User: The target is NADH-quinone oxidoreductase subunit C from Carboxydothermus, and the binder is a 75-residue minibinder.

Target: MNINEVFNRLQGKYNVELNNEAIIVHVEELLKVLEEIKNMGFELLNNLTAVDYPPERFEVVYHLESFLNNYDIITVKTSIDRNNPRIPSAFSLWPSADWQEREVYDLMGIIFENHPNLTRVFLGEDFEGFPLRKDFKVQSNR

Starting design: DDDEDDEIIYKIFKEYGFDDEEELKLLIVFVKYLLKKNPGMSVERLAYVLLEIALEFGDDEFKEFLKKFLRRINQ

Structure prediction before any mutation:
């Protein structure tokens, strides 16, 4: 099942857009849309990542894979407020979201609501800041 | 492309005194993992971000950081 077929099934139910080979959804409908796509046979959360668009927003990107249909991959994107970066956890849909959400929290500072244990995976809890944010201080030279 | 990325990472870390070859190999694995997950990210930017972490942590903590990563990706 390709992205056009997936989009067509969602379009009558949810406020979604198809843009640049990705399904765009408002964060308020995100979990419902992700669950629908999972129920279409996309049983693998292949990748979860975020893109920093300072100063206003993060874009959270989900790559969903169907092992039933030639390993098709569906890209879903949603935007969240950079100044209050909260998004519902996908852990209830894909257990592999556990570590992937912790990685994004650790490196980008996005809060995944209802995650069972949202703690840093790479950095210590006393590390200041989120190193993959575009405004993270780099270069040790003064 | 992969060879160029390795050379960029190696050059940046060696310039700042990080010359332990085992540690540099682990670092390169970690950088490539992050680039794969974040395909629009600059290799050079990421290398400097990780260098800042390495300089803040010190040798022992940075080693533990890299080892923690390796344990995670082997699961």
């Amino acid at each position: 099942m390709n992205i056009n077929e997936v989009f067509n099934r969602l379009q009558g139910k949810y406020n979604v857009e198809l843009n640049n080979e990705a399904i765009i959804v408002h964060v308020e409908e995100l979990l419902k849309v992700l669950e629908e796509i999972k129920n279409m046979g996309f049983e693998l959360l292949n990748n979860l990542t975020a893109v920093d668009y300072p100063p206003e927003r993060f874009e959270v990107v989900y790559h969903l894979e169907s092992f039933l249909n030639n390993y098709d991959i569906i890209t879903v994107k949603t935007s969240i407020d950079r100044n209050n970066p909260r998004i519902p956890s996908a852990f209830s849909l894909w257990p592999s979201a556990d570590w992937q959400e912790r990685e994004v929290y650790d490196l980008m500072g996005i809060i995944f609501e209802n995650h069972p244990n949202l703690t840093r995976v790479f950095l210590g809890e006393d590390f200041e800041g989120f190193p993959l944010r575009k405004d993270f201080k780099v270069q040790s030279n003064r | 492309d992969d060879d160029e990325d390795d050379e960029i990472i190696y050059k940046i870390f060696k310039e700042y005194g990080f010359d332990d070859e085992e540690e540099l190999k682990l670092l390169i694995v970690f950088v490539k993992y992050l680039l794969k997950k974040n395909p629009g990210m600059s290799v050079e930017r990421l290398a400097y971000v990780l260098l800042e972490i390495a300089l803040e942590f010190g040798d022992d903590e940075f080693k533990e950081f890299l080892k923690k990563f390796l344990r995670r990706i082997n699961q």

How does the binder sit?

Model: All structures and binding effects here are inferred by computation, not observed. The binder's third helix lies along a target loop, meeting Leu123, Phe127, Pro131, Phe136 and Val138. Its second helix reaches target Glu103 and Thr49, and its fourth covers target Trp99 and Phe122.

User: Binder Met41 rests against target Leu132. Suppose histidine takes its place. What happens to binding?

Model: It is predicted to improve. His41 keeps the packing and adds a hydrogen bond to Leu132's backbone, which may anchor this binder loop. This becomes the working design.

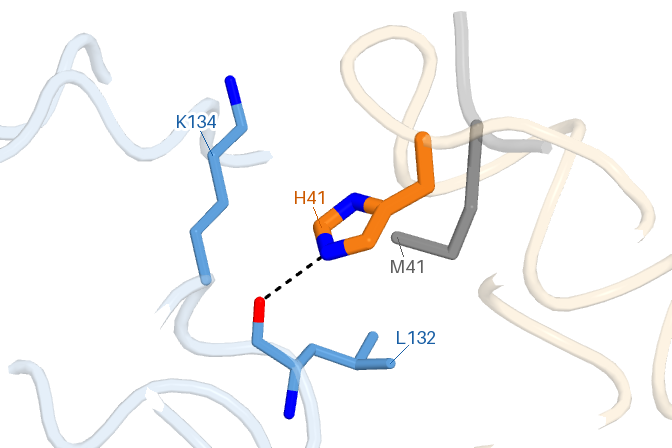
Histidine in place of Met41 near target Leu132 and Lys134, with the old side chain gray, the new one orange and target residues blue. Dashes in these pictures mark polar contacts in a single prediction; only those that persist from model to model count as bonds in the text.

User: Binder Glu56 grazes target Phe127. Does arginine in its place make a weaker binder?

Model: A stronger one, in fact, by prediction. Arg56 lies against target Phe127 and Phe136 and hydrogen-bonds to the backbone of Glu128 and Lys137. A long side chain tipped with hydrogen-bond donors seems to suit this loop. The substitution is carried forward.

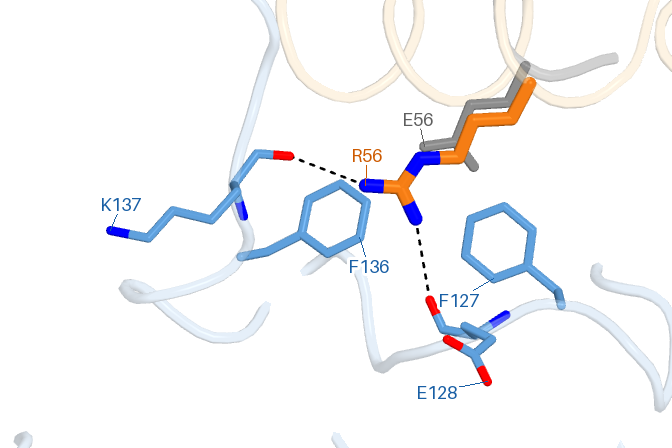
Arginine in place of Glu56, with target Phe127, Glu128, Phe136 and Lys137.

User: Binder Val49 touches target Pro131 and Phe136. Does binding survive isoleucine in its place?

Model: Yes, it is modelled as intact. Ile49 meets the same partners, so the extra carbon apparently adds little. Valine stays.

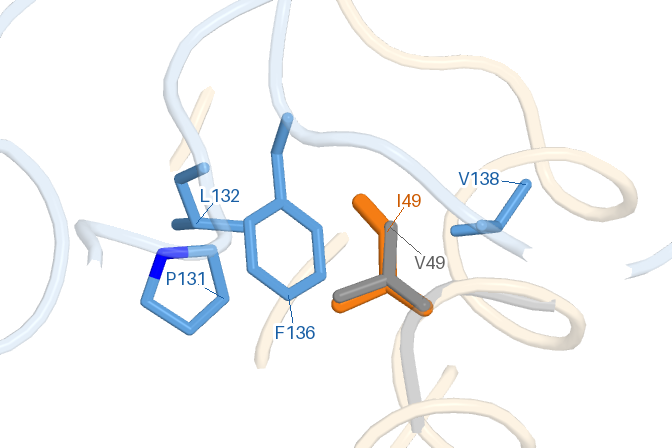
Isoleucine in place of Val49, near target Pro131 and Phe136.

User: Binder Arg45 hydrogen-bonds to the backbone of target Lys134 and Phe136, while binder Ile53 nestles against target Leu123, Phe127 and Pro131. How does a design with alanine in place of Arg45 and glutamate in place of Ile53 rank?

Model: Far below the working design in predicted binding, with no reliable placement on the target. Lost hydrogen bonds or a charge in a hydrophobic patch could be responsible, but the effects cannot be separated.

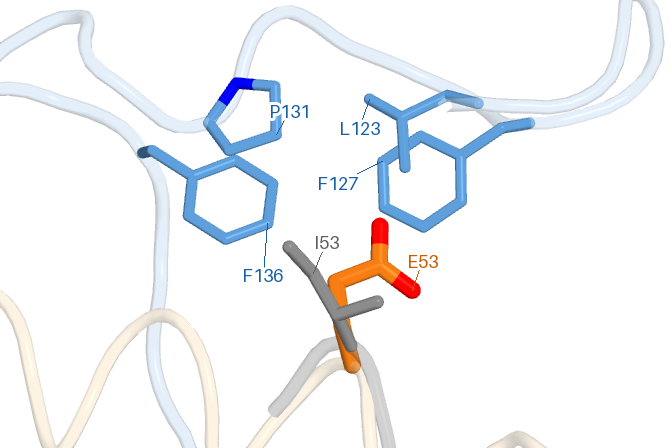
Glutamate in place of Ile53, overlaid on the earlier pose beside target Leu123, Phe127 and Pro131.

User: Rate glutamate in place of binder Arg45, that same backbone partner, on its own.

Model: Very harmful, the predictions say. Glu45 finds no lasting contact, the binder shifts, and its Glu52 loses a hydrogen bond to target Gln139. A likely cause is that glutamate cannot donate to backbone carbonyls as arginine does.

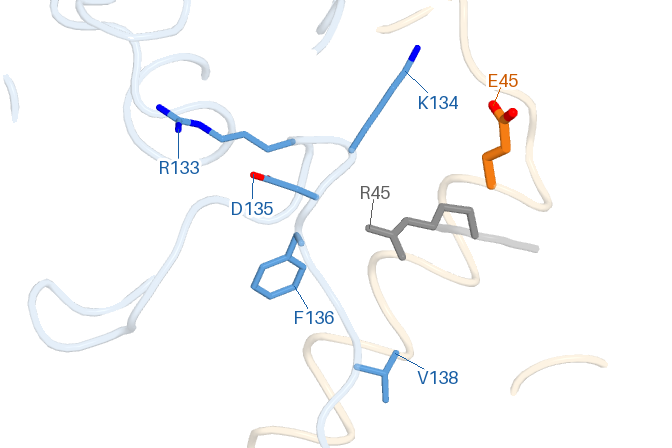
Glutamate in place of Arg45, near target Arg133, Lys134, Asp135 and Phe136.

User: Binder Arg56 holds target Phe127, Phe136 and the nearby backbone. Suppose tryptophan takes its place. What follows?

Model: Binding is expected to weaken sharply. Trp56 touches target Asp126 and Phe127 but gives up Phe136 and the backbone hydrogen bonds, suggesting that bulk cannot replace arginine's polar reach.

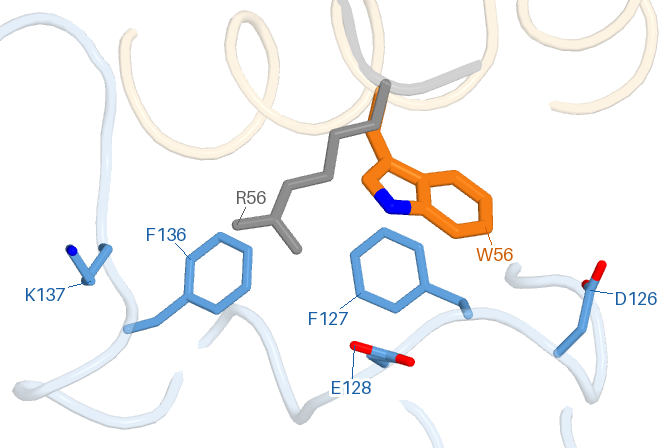
Tryptophan in place of Arg56, with target Asp126, Phe127 and Phe136.

User: Binder Tyr33 leans on target Glu103 and hydrogen-bonds to it. Would asparagine in its place weaken binding?

Model: Yes, greatly, as modelled. Asn33 is probably too short to reach Glu103, and binder Lys37 also loses its hydrogen bond to target Asn47.

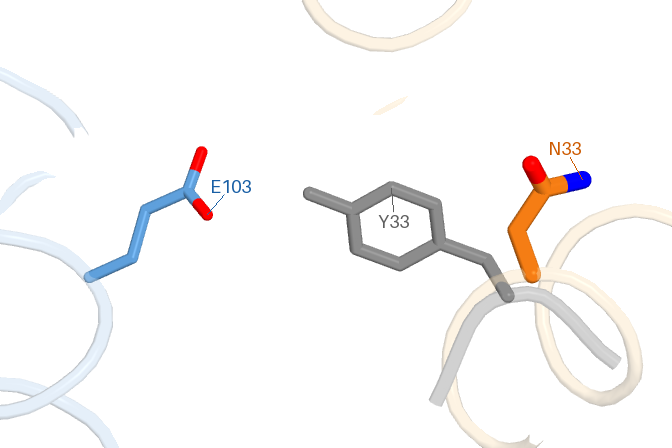
Asparagine in place of Tyr33, with target Glu103.

User: Binder Leu55 only brushes target Gln139. Does binding survive proline in its place?

Model: No, predicted binding falls steeply. Pro55 has no stable partner, and binder Ile53 and Arg56 lose some of their contacts. Proline lacks the backbone hydrogen a helix relies on, so it probably distorts the third helix.

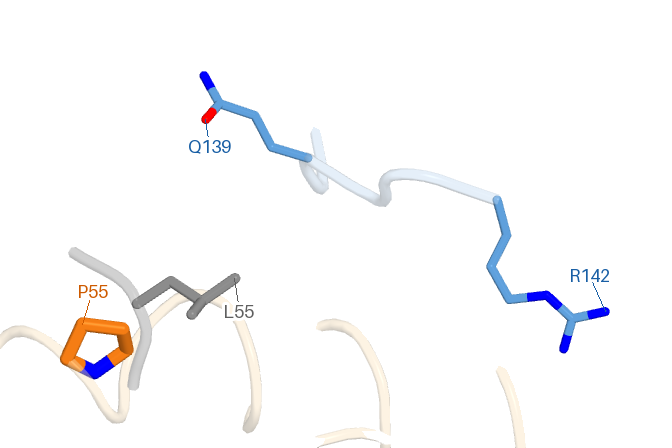
Proline in place of Leu55, near target Gln139 and Arg142.

User: Binder Glu52 touches target Phe136 and Val138 and hydrogen-bonds to Gln139's backbone; binder Phe69 meets target Phe122. Where does proline in place of Glu52, with tyrosine in place of Phe69, rank?

Model: Far below the working design, with no dependable binding arrangement predicted. Another proline within the third helix is a plausible cause, though the tyrosine may contribute.

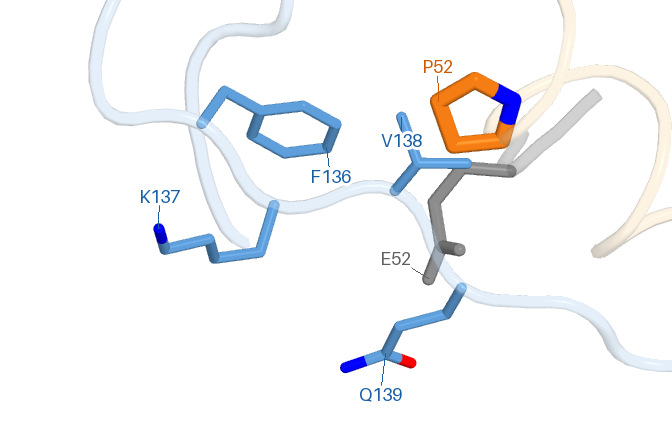
Proline in place of Glu52, near target Phe136, Val138 and Gln139.

User: Binder Leu34 lightly contacts target Leu107 and Leu132. Rate phenylalanine in its place.

Model: Strongly harmful to computed binding. Yet Phe34 packs against target Glu103, Leu107, Phe122 and Leu132, so the contacts do not explain the loss. The ring may crowd the site.

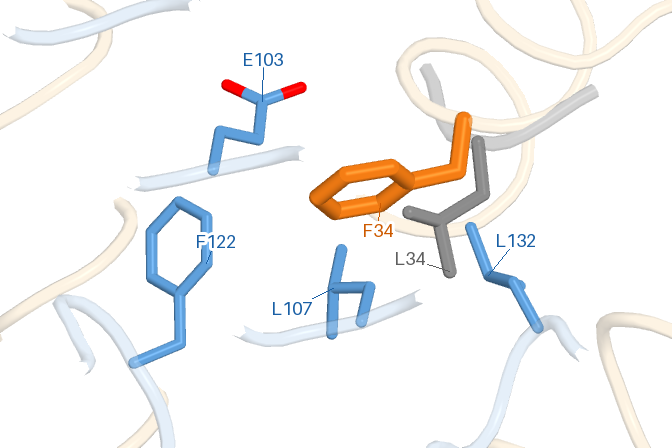
Phenylalanine in place of Leu34, among target Glu103, Leu107, Phe122 and Leu132.

User: Binder Arg72 lies against target Trp99 and Phe122 and forms a salt bridge with Glu103. What if asparagine takes its place?

Model: Binding is predicted to become much weaker. Asn72 retains only Trp99, and binder Arg56 and Lys68 also lose contacts. Both length and positive charge probably matter here.

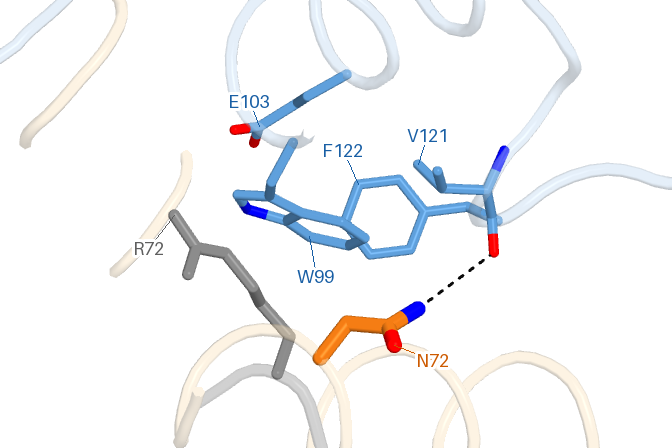
Asparagine in place of Arg72, with target Trp99, Glu103 and Phe122.

User: Binder Asn38 touches target Leu132, and binder Glu52 meets target Phe136, Val138 and Gln139. Is binding weaker with tyrosine in place of Asn38 and serine in place of Glu52?

Model: No, it is predicted to be stronger. Tyr38 hydrogen-bonds to target Glu103 and packs against it, Val104, Leu107 and Leu132. Ser52 sheds glutamate's packing but keeps the bond to target Gln139's backbone. Tyrosine plausibly suits a hydrophobic patch with an acidic edge, though neither substitution is tested alone. Both enter the working design.

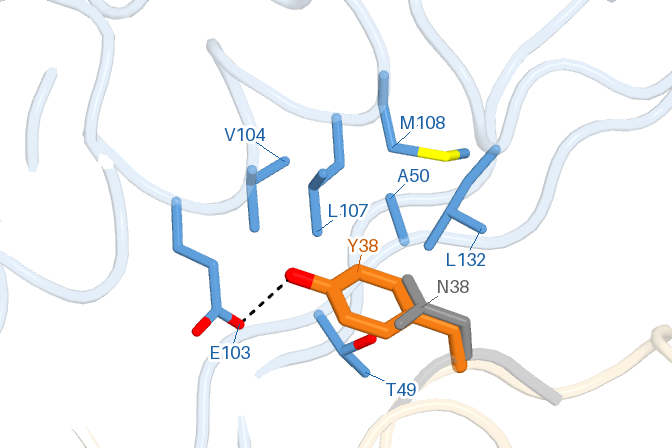
Tyrosine in place of Asn38, among target Glu103, Val104, Leu107 and Leu132.

User: Binder Val49 now touches target Pro131, Phe136 and Val138. Does binding withstand isoleucine in its place in this setting?

Model: Yes, with little computed change. Ile49 keeps those partners, so either branched hydrophobic residue seems to fit. Valine again stays.

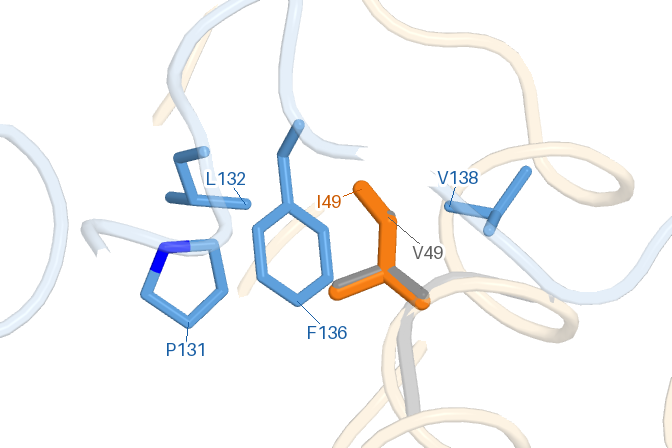
Isoleucine in place of Val49, with target Pro131, Phe136 and Val138.

User: Binder Leu51 rests on target Gln139. How does histidine in its place rank?

Model: Far below the working design in modelled binding. His51 has no consistent target contact, and binder Tyr16, Phe30 and Arg45 lose packing. A polar ring may disturb how the binder's helices fit together.

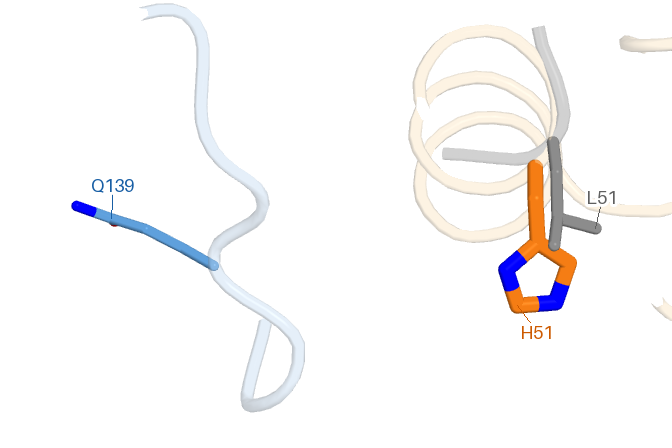
Histidine in place of Leu51, near target Gln139.

User: Binder Leu55 touches target Gln139, and binder Lys68 touches target Phe122. Rate aspartate in place of Leu55 with arginine in place of Lys68.

Model: Neutral, by prediction. Both keep their partners, and Arg68 adds a hydrogen bond to Phe122's backbone. Binder Phe30 and Leu51 lose contacts, perhaps offsetting that gain. Neither substitution is kept.

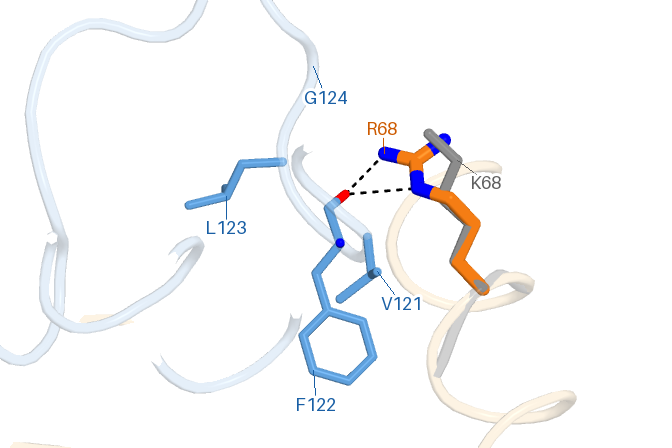
Arginine in place of Lys68, near target Val121, Phe122 and Leu123.

User: Binder Lys67 has no regular contact with the target. Suppose glutamine takes its place. What happens?

Model: Little change in binding is expected. Gln67 also stays clear of the target, which probably explains it. Lysine remains.

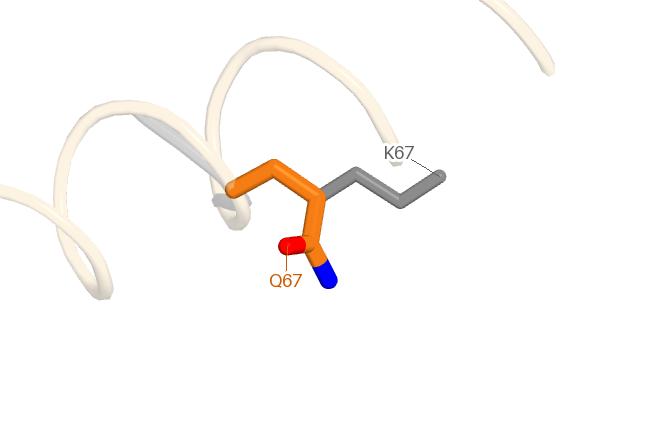
Glutamine in place of Lys67, with no target residue close enough to draw.

User: Does isoleucine in place of binder Leu51, which touches target Gln139, make a weaker binder?

Model: No, about an equivalent one in the predictions, so leucine stays. Ile51 loses Gln139 just as histidine does, suggesting that hydrophobic character matters more here than that contact.

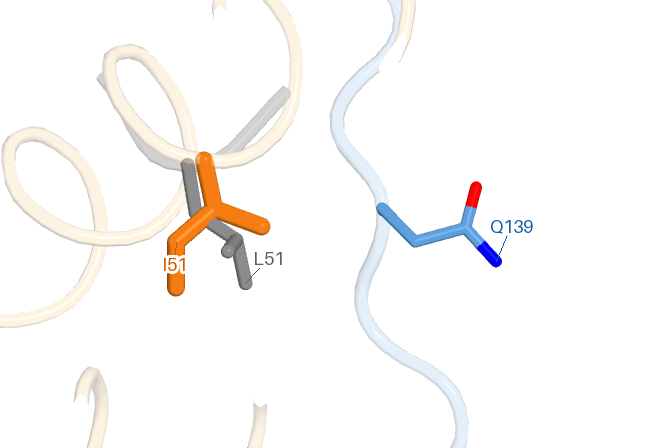
Isoleucine in place of Leu51, near target Gln139.

User: Binder Phe65 covers target Phe122 and Leu123. Does binding survive valine in its place?

Model: Yes, predicted binding holds. Val65 keeps only Phe122, and other binder residues may cover Leu123 well enough. The working design is unchanged.

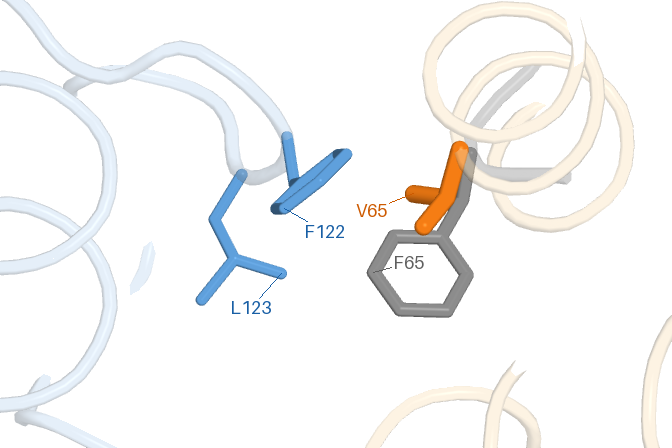
Valine in place of Phe65, with target Phe122 and Leu123.

User: Binder Leu55 meets target Gln139, while binder Glu64 has no settled target partner. How does aspartate in place of Leu55, with alanine in place of Glu64, rank?

Model: Level with the working design in computed binding, so neither is adopted. Asp55 skims Gln139, Ala64 stays off the target, and a few contacts change elsewhere. Tolerance of aspartate suggests that proline's harm at position 55 comes through the backbone.

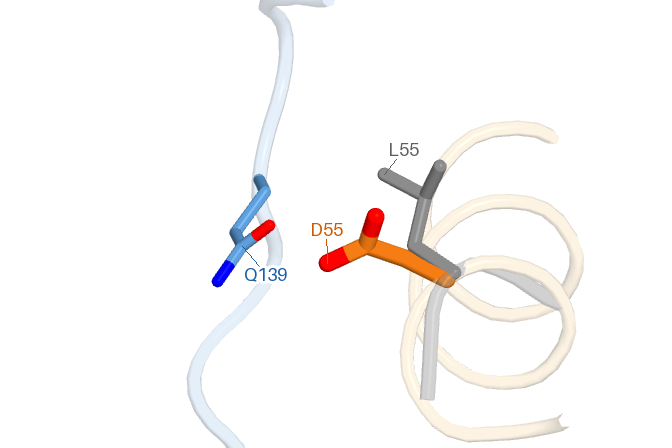
Aspartate in place of Leu55, near target Gln139.

User: Which design is best overall?

Model: The one with histidine in place of Met41, arginine in place of Glu56, tyrosine in place of Asn38 and serine in place of Glu52. It is predicted to bind far better than the start, with a confidently modelled interface.

Final design: DDDEDDEIIYKIFKEYGFDDEEELKLLIVFVKYLLKKYPGHSVERLAYVLLSIALRFGDDEFKEFLKKFLRRINQ

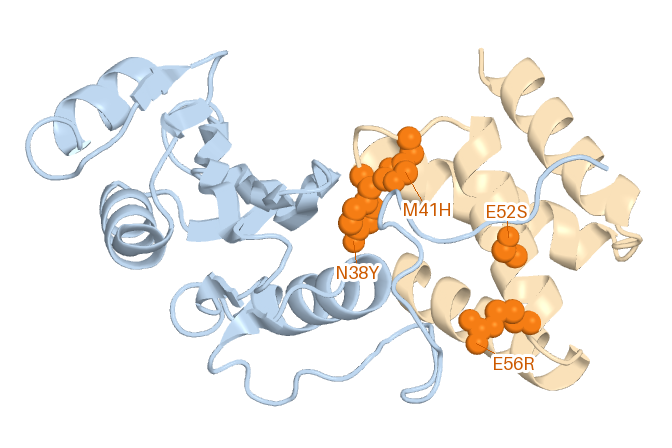
The final complex, with the target pale blue, the binder pale orange and side chains that differ from the start as orange spheres.

User: What does this target want from a binder?

Model: The predictions favor hydrogen-bond donors that reach the backbone of the target's long loop, as binder His41, Arg45 and Arg56 do, alongside hydrophobic packing from binder Val49 and Ile53. Around target Glu103, they favor long side chains offering a hydrogen bond or positive charge: binder Tyr33 and Arg72, and Tyr38 as tested with Ser52.

They also favor leucine over phenylalanine at binder position 34 and an aliphatic residue at 51, while 65 and 67 tolerate the substitutions tried. They disfavor proline in the third helix, an acid at 45, tryptophan at 56, and shortening the side chains that reach target Glu103.